Side-chain swaps in a minibinder against a DUF892 family protein

The target is a DUF892 family protein from Actinomycetota, possibly a single domain of it.

Target sequence: MAELTNLETKVAEVIGLAQAAQGATEKIEKLVDDGELKQQLQKMRKEATETEERTTQIAESFDGKKTAILEKARETKQEATEMMQTYLGDDADGLDGFEFLTMAEAGEVGHWQVLGTMNQRAGIGGIQELVQWATPIQERHFQEAKQGSLKLAADEDPNEEA

Its binding site spans several helices, whose nonpolar side chains are bordered by charged and polar ones. A 79-residue minibinder covers this surface with its second and third helices and the loop between them.

Starting binder sequence: SNRELRRKLARALRELANNPNLSKSVRFFARSFSLALIASDDDDDFFDDDDDFDFFFSLTRKFFKKFGVTDVELFEILR

Folding the sequences together gives this model.
Amino acid sequence: MAELTNLETKVAEVIGLAQAAQGATEKIEKLVDDGELKQQLQKMRKEATETEERTTQIAESFDGKKTAILEKARETKQEATEMMQTYLGDDADGLDGFEFLTMAEAGEVGHWQVLGTMNQRAGIGGIQELVQWATPIQERHFQEAKQGSLKLAADEDPNEEA
Amino acid sequence: SNRELRRKLARALRELANNPNLSKSVRFFARSFSLALIASDDDDDFFDDDDDFDFFFSLTRKFFKKFGVTDVELFEILR
Repeated sequence: MAELTNLETKVAEVIGLAQAAQGATEKIEKLVDDGELKQQLQKMRKEATETEERTTQIAESFDGKKTAILEKARETKQEATEMMQTYLGDDADGLDGFEFLTMAEAGEVGHWQVLGTMNQRAGIGGIQELVQWATPIQERHFQEAKQGSLKLAADEDPNEEA
Repeated sequence: SNRELRRKLARALRELANNPNLSKSVRFFARSFSLALIASDDDDDFFDDDDDFDFFFSLTRKFFKKFGVTDVELFEILR
């Protein structure tokens, strides 16, 4: 497989994280009964799909690198999925799901900012526009996951056996 | 909730990201959480309010406990 630059690796990683977010929001949606939270997760999943699509288009612009970028993305998705499956054991509830999502979305913001910073020297206009579009979406996803966690925590019976 | 604690936690997470006794996936998320803290420490605050860091810190401890990083190990790095 072709060797990836640091920039190409970060592009691959944000693709893989967008792919993992689609699976995570789908799984967590099944853990909650709240219709508003379900709709929020569906919106987040759609936005992760758009992020994957736009970022993959950028990967296609790197001559001869698309296959290697997508393979690295698959590895990143697999790593994130393994963490989700371990964190959300067989008896996980919606709060566990939103806690995992909150942490994962915060990490994703960090990865997008690194991509933007790396691109300052590379000067690729397509990446600059992509980062400008994606970063506020990822920041909002963190806030939405945090607020969903708090909503679910407020609804728990504090005296119920865990 | 202060910038010094954020930077100490980010450094501790970076050390965990380089710990060969942890799985590749755990190391990746340790790095990811470190990046989140660095992003939050910039003058363009991605955390909306004072409680975002406290919430993030609480979840970070819970997260790593599930993967075998004890409170003792985490507190020793922070101190």

All structures and binding effects here are computed, not measured, and may be mistaken. Each design is built from and compared with the reference, the best binder so far, which at first is the starting sequence. All swaps are in the binder.

(1) S32->D, F33->I and D52->S are predicted to diminish binding. In helix 2, aspartate keeps serine's hydrogen bond to target H111, and isoleucine still meets target M103. In helix 3, serine gives up D52's hydrogen bond to target Q143 and reduces its salt bridge with target K146 to a hydrogen bond. Losing that charge pair may hurt, as may confining a new charge beside target G107. The reference stays.

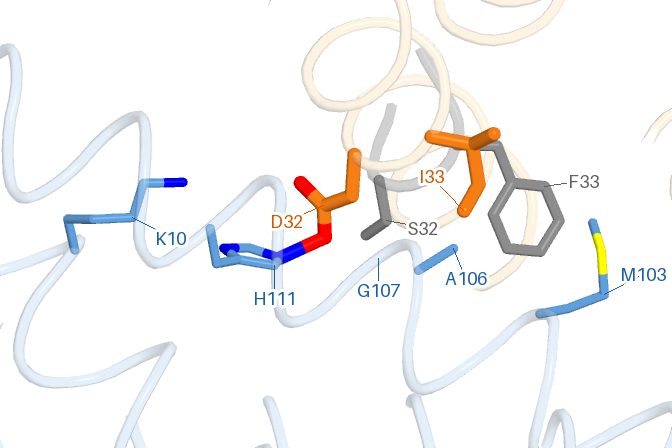
Binder swaps S32->D and F33->I near target M103, G107 and H111, with old side chains gray, new ones orange and target residues blue. These views use one predicted model apiece and draw its polar contacts as dashes; the text counts only contacts that most of the models share.

(2) The design with K24->P, F46->L and F63->L is inferior by the score and is dropped. Proline in helix 2 cannot form lysine's salt bridge with target E79. In the loop, L46 retains target A106, V109 and F142 but no longer reaches E139. L63, in helix 3, trades target F100 for M103. Any of these changes could contribute.

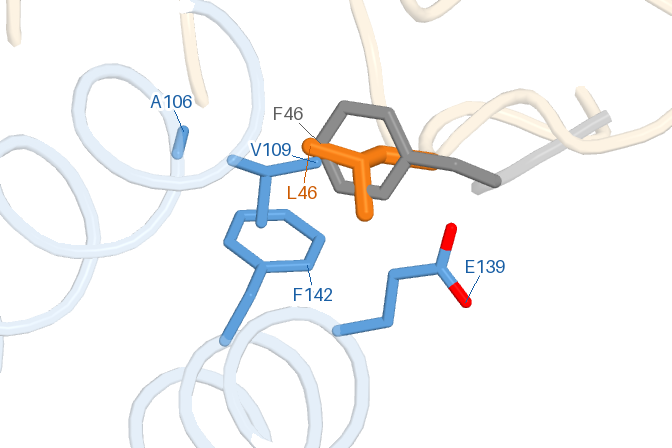
Binder swap F46->L with target A106, V109, E139 and F142.

(3) L35->I with K66->L is predicted to diminish binding sharply. L35, in helix 2, lies against target G110, H111 and V114, whereas isoleucine touches only G110. Position 66 meets target Y87 with either side chain. Suspicion therefore falls on isoleucine, whose branch near the backbone may fit poorly here, though the swaps are not tested separately. Neither is kept.

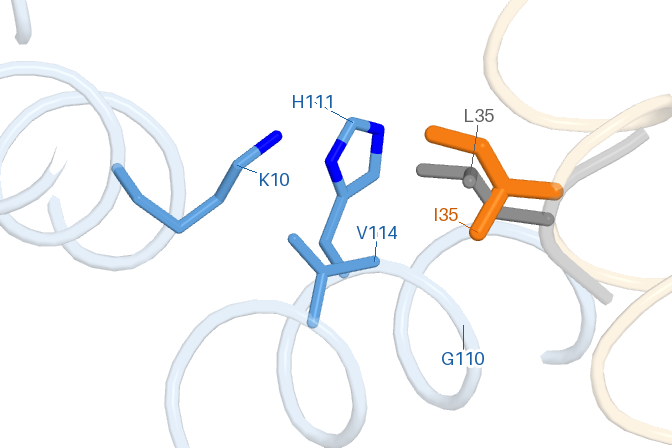
Binder swap L35->I with target K10, G110, H111 and V114.

(4) S25->D and A39->L make a design that is far inferior by the score. In the reference, S25 rests against target E79 and M83 and hydrogen-bonds to E82, while the loop's A39 touches target Q113. The new side chains cannot be placed reliably, so repulsion between aspartate and those glutamates is only a guess. Both swaps are discarded.

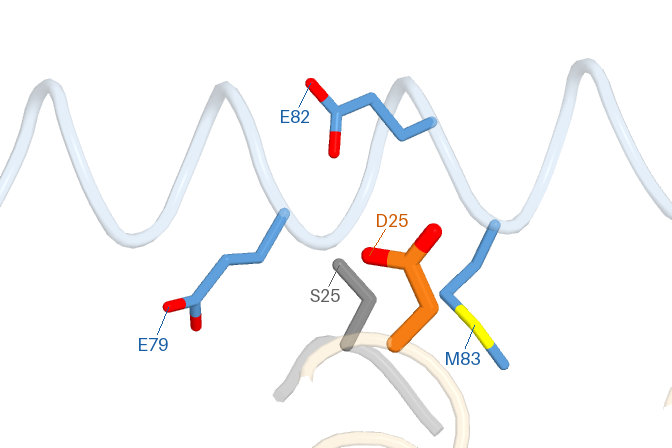
Binder swap S25->D with target E79, E82 and M83.

(5) F46->W and T60->V are predicted to boost binding. Tryptophan keeps the loop's contacts with target A106, V109, E139 and F142, and its backbone gains a hydrogen bond to target Q143. Position 60, in helix 3, only grazes target M103 before and after. The larger ring seems the likelier cause, perhaps by seating the loop better, but its effect is not isolated. This design becomes the reference.

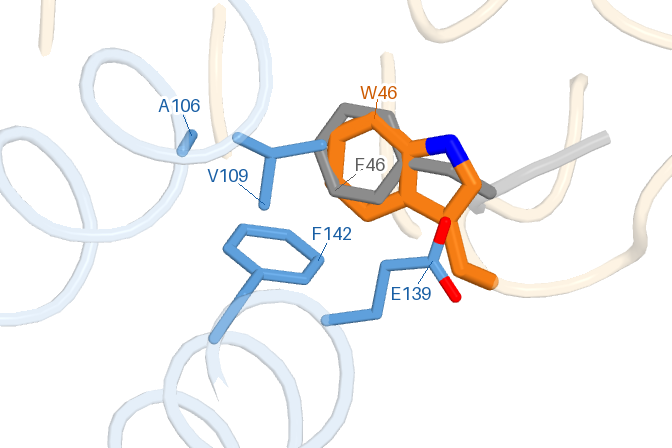
Binder swap F46->W with target A106, V109, E139 and F142.

(6) Together, A36->S, A39->N and F56->M are predicted to diminish binding greatly. Asparagine adds a hydrogen bond to the backbone of target G110. However, serine sets a polar group against target A106, and M56 in helix 3 leaves that alanine for target T102 and F142. Poorer nonpolar cover of A106 may outweigh the new bond. The reference holds.

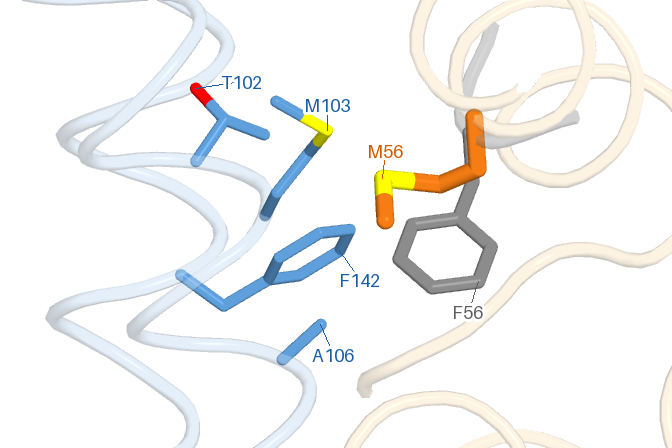
Binder swap F56->M with target T102, M103, A106 and F142.

(7) L16->V, L35->Y and F63->L leave predicted binding about the same. Tyrosine preserves leucine's packing and adds a hydrogen bond to target K10. L63 keeps phenylalanine's partners, and position 16 in helix 1 has no lasting contact with the target. Elsewhere, binder K24 loses its salt bridge to target E79. Gains and losses may cancel, and nothing is carried forward.

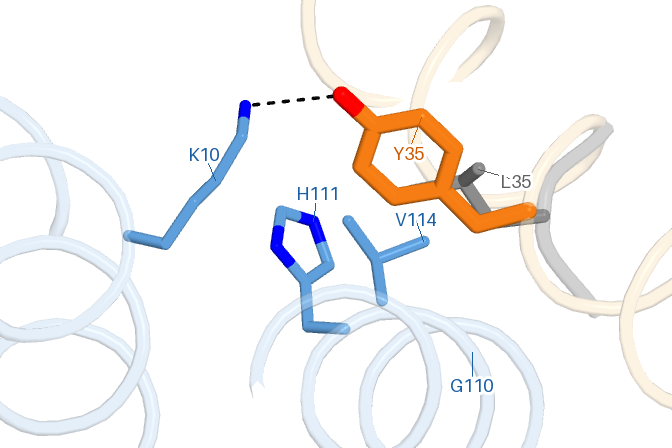
Binder swap L35->Y with target K10, G110, H111 and V114.

(8) With S25->A and F75->Y, the design is roughly level with the reference by the score. Alanine settles against target E79 and M83, which serine only brushes in this reference, while position 75 in helix 4 stays off the interface. The serine hydroxyl thus appears dispensable here. The reference is unchanged.

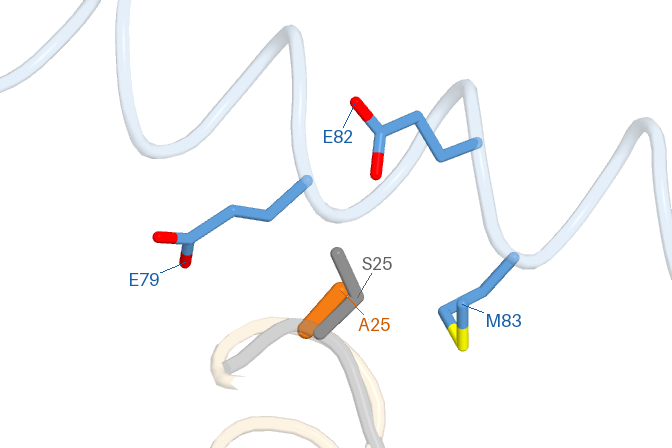
Binder swap S25->A with target E79, E82 and M83.

(9) D45->N, D54->N and F63->L have little effect on predicted binding and are not adopted. Neither position 45 in the loop nor 54 in helix 3 engages the target steadily, charged or not. L63 again meets target M83, Y87 and M103, suggesting that this patch accepts a nonpolar side chain without a ring.

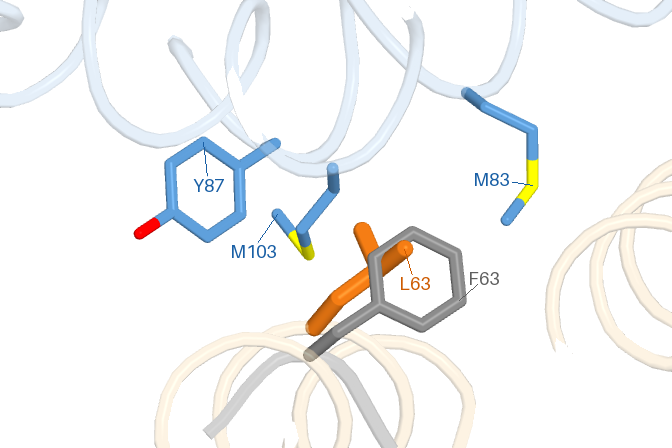
Binder swap F63->L with target M83, Y87 and M103.

(10) Combining F29->W, L59->E and K62->R gives a far inferior design by the score. In helix 2, W29 gains target L17 and A104 but loses F100. In helix 3, E59 loses target T102 and brings a negative charge close to target E99. R62 keeps the salt bridges to target D96 and E99. Charge repulsion is a plausible cause, though the bulkier ring may share the blame. None is kept.

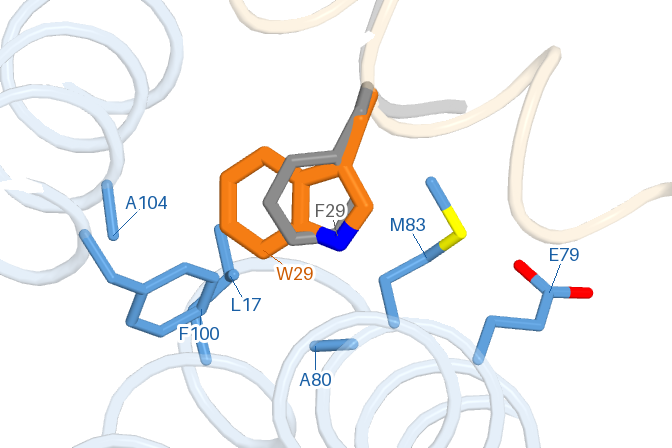
Binder swap F29->W with target L17, A80, M83, F100 and A104.

(11) L35->Y, I38->E and D45->N yield a design that is superior by the score. Tyrosine again hydrogen-bonds to target K10 while covering G110, H111 and V114. In the loop, E38 just skims target Q113 and V114, and N45 has no regular partner. Tyrosine offers the clearest new contact, but design 7 also has it and shows no gain, so the accompanying swaps probably matter. All three enter the new reference.

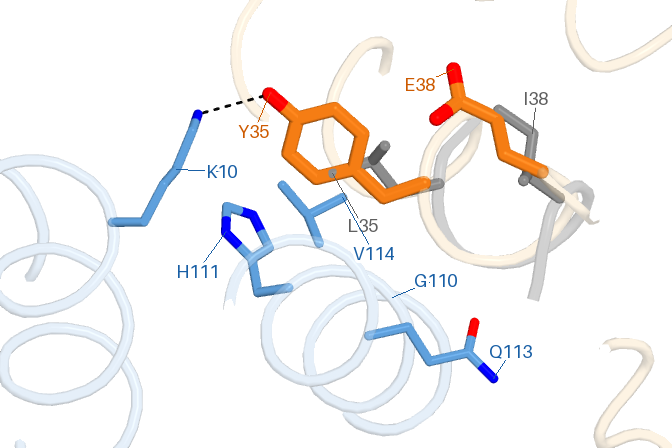
Binder swaps L35->Y and I38->E with target K10, G110, H111, Q113 and V114.

(12) V26->I, F28->L and L59->P are predicted to diminish binding severely. In helix 2, I26 loses target M83, and L28 shifts from target L17, T76 and H111 to E79, A80 and M83. P59 keeps only target M103. Proline also lacks the backbone hydrogen that a helix needs for its internal bonds, so both binding helices may be disturbed. The reference stays.

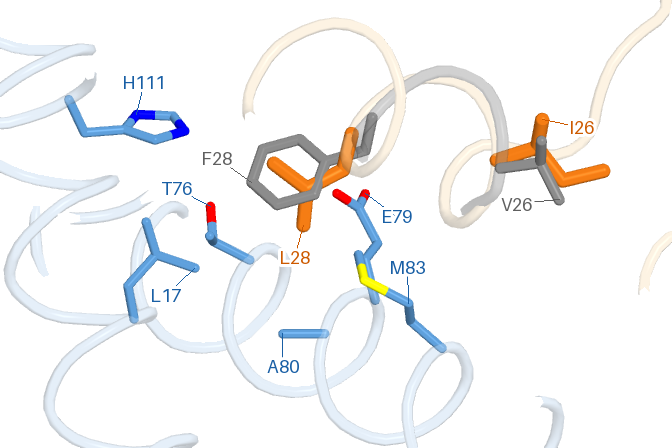
Binder swaps F28->L and V26->I with target L17, T76, E79, M83 and H111.

(13) The pair E38->W and L59->F is far inferior by the score and is set aside. Tryptophan finds no stable partner on the target. Phenylalanine loses leucine's contact with target T102, and nearby binder F63 loses target M103. Glutamate, proline and phenylalanine at position 59 all lose T102, which suggests that leucine's shape matters, although each comes with other swaps.

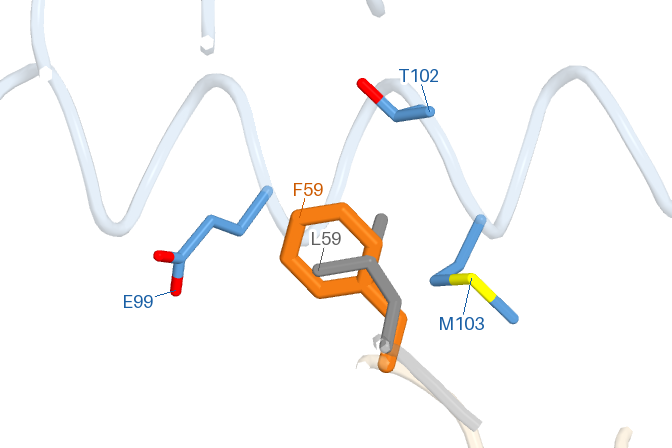
Binder swap L59->F with target E99, T102 and M103.

(14) S25->A and W46->L are predicted to diminish binding, so neither is retained. Alanine still touches target E79 and M83, while leucine keeps most of tryptophan's partners but misses target Q113. Since S25->A is tolerated in design 8, and design 2 also has L46 and is inferior, the smaller loop side chain is the likelier cause.

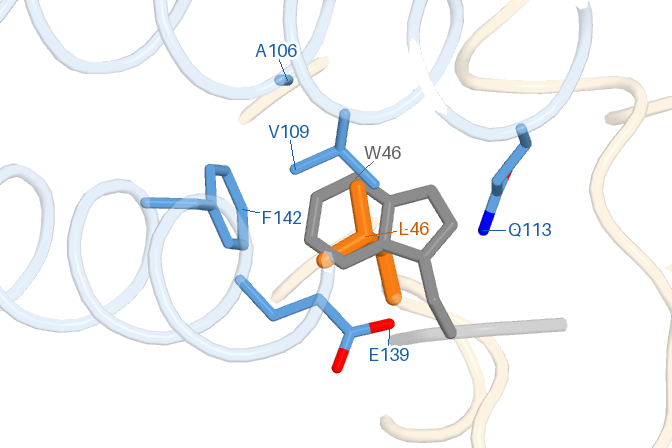
Binder swap W46->L with target A106, V109, Q113, E139 and F142.

(15) Y35->L with F63->L is inferior by the score. Leucine at 35 maintains the packing but has no hydroxyl to bond with target K10. Position 63 keeps its partners, while binder K24 loses its salt bridge and binder F67 loses target Y87. F63->L appears in designs 7 and 9 without a net cost, which points tentatively to the missing tyrosine. The reference stands.

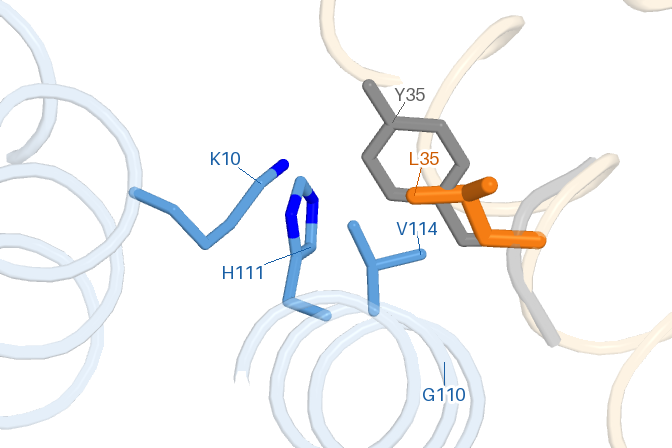
Binder swap Y35->L with target K10, G110, H111 and V114.

The best binder overall is design 11, which carries L35->Y, I38->E, D45->N, F46->W and T60->V. It is far superior to the start by the score, and its interface is predicted with confidence.

Final binder sequence: SNRELRRKLARALRELANNPNLSKSVRFFARSFSYALEASDDDDNWFDDDDDFDFFFSLVRKFFKKFGVTDVELFEILR

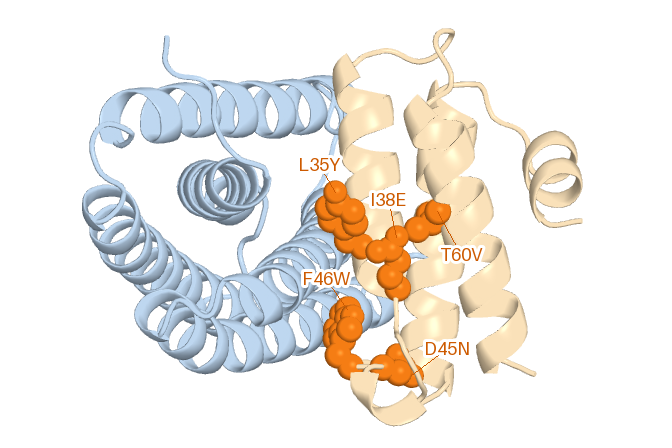
The whole final complex, with the target pale blue, the binder pale orange and side chains that differ from the start as orange spheres.

Against this target, the predictions favor broad nonpolar coverage by side chains of the right shape. Binder F28 covers target L17, T76 and H111, and binder F29 covers target A80, M83 and F100. Binder A36 and F56 meet target A106, and binder L59 fits against target E99, T102 and M103. They also favor a large aromatic at binder position 46, over target V109 and F142, and tyrosine at 35, within reach of target K10. Around the edge, binder K24, D52 and K62 pair with the opposite charges of target E79, K146 and E99.

Binder position 25 seems to accept alanine, and 63 may accept leucine. The predictions argue against acidic residues beside the target's glutamates, proline in the binding helices, isoleucine at 35, leucine at 46 and replacing L59. Because every design combines swaps, each of these preferences remains an inference.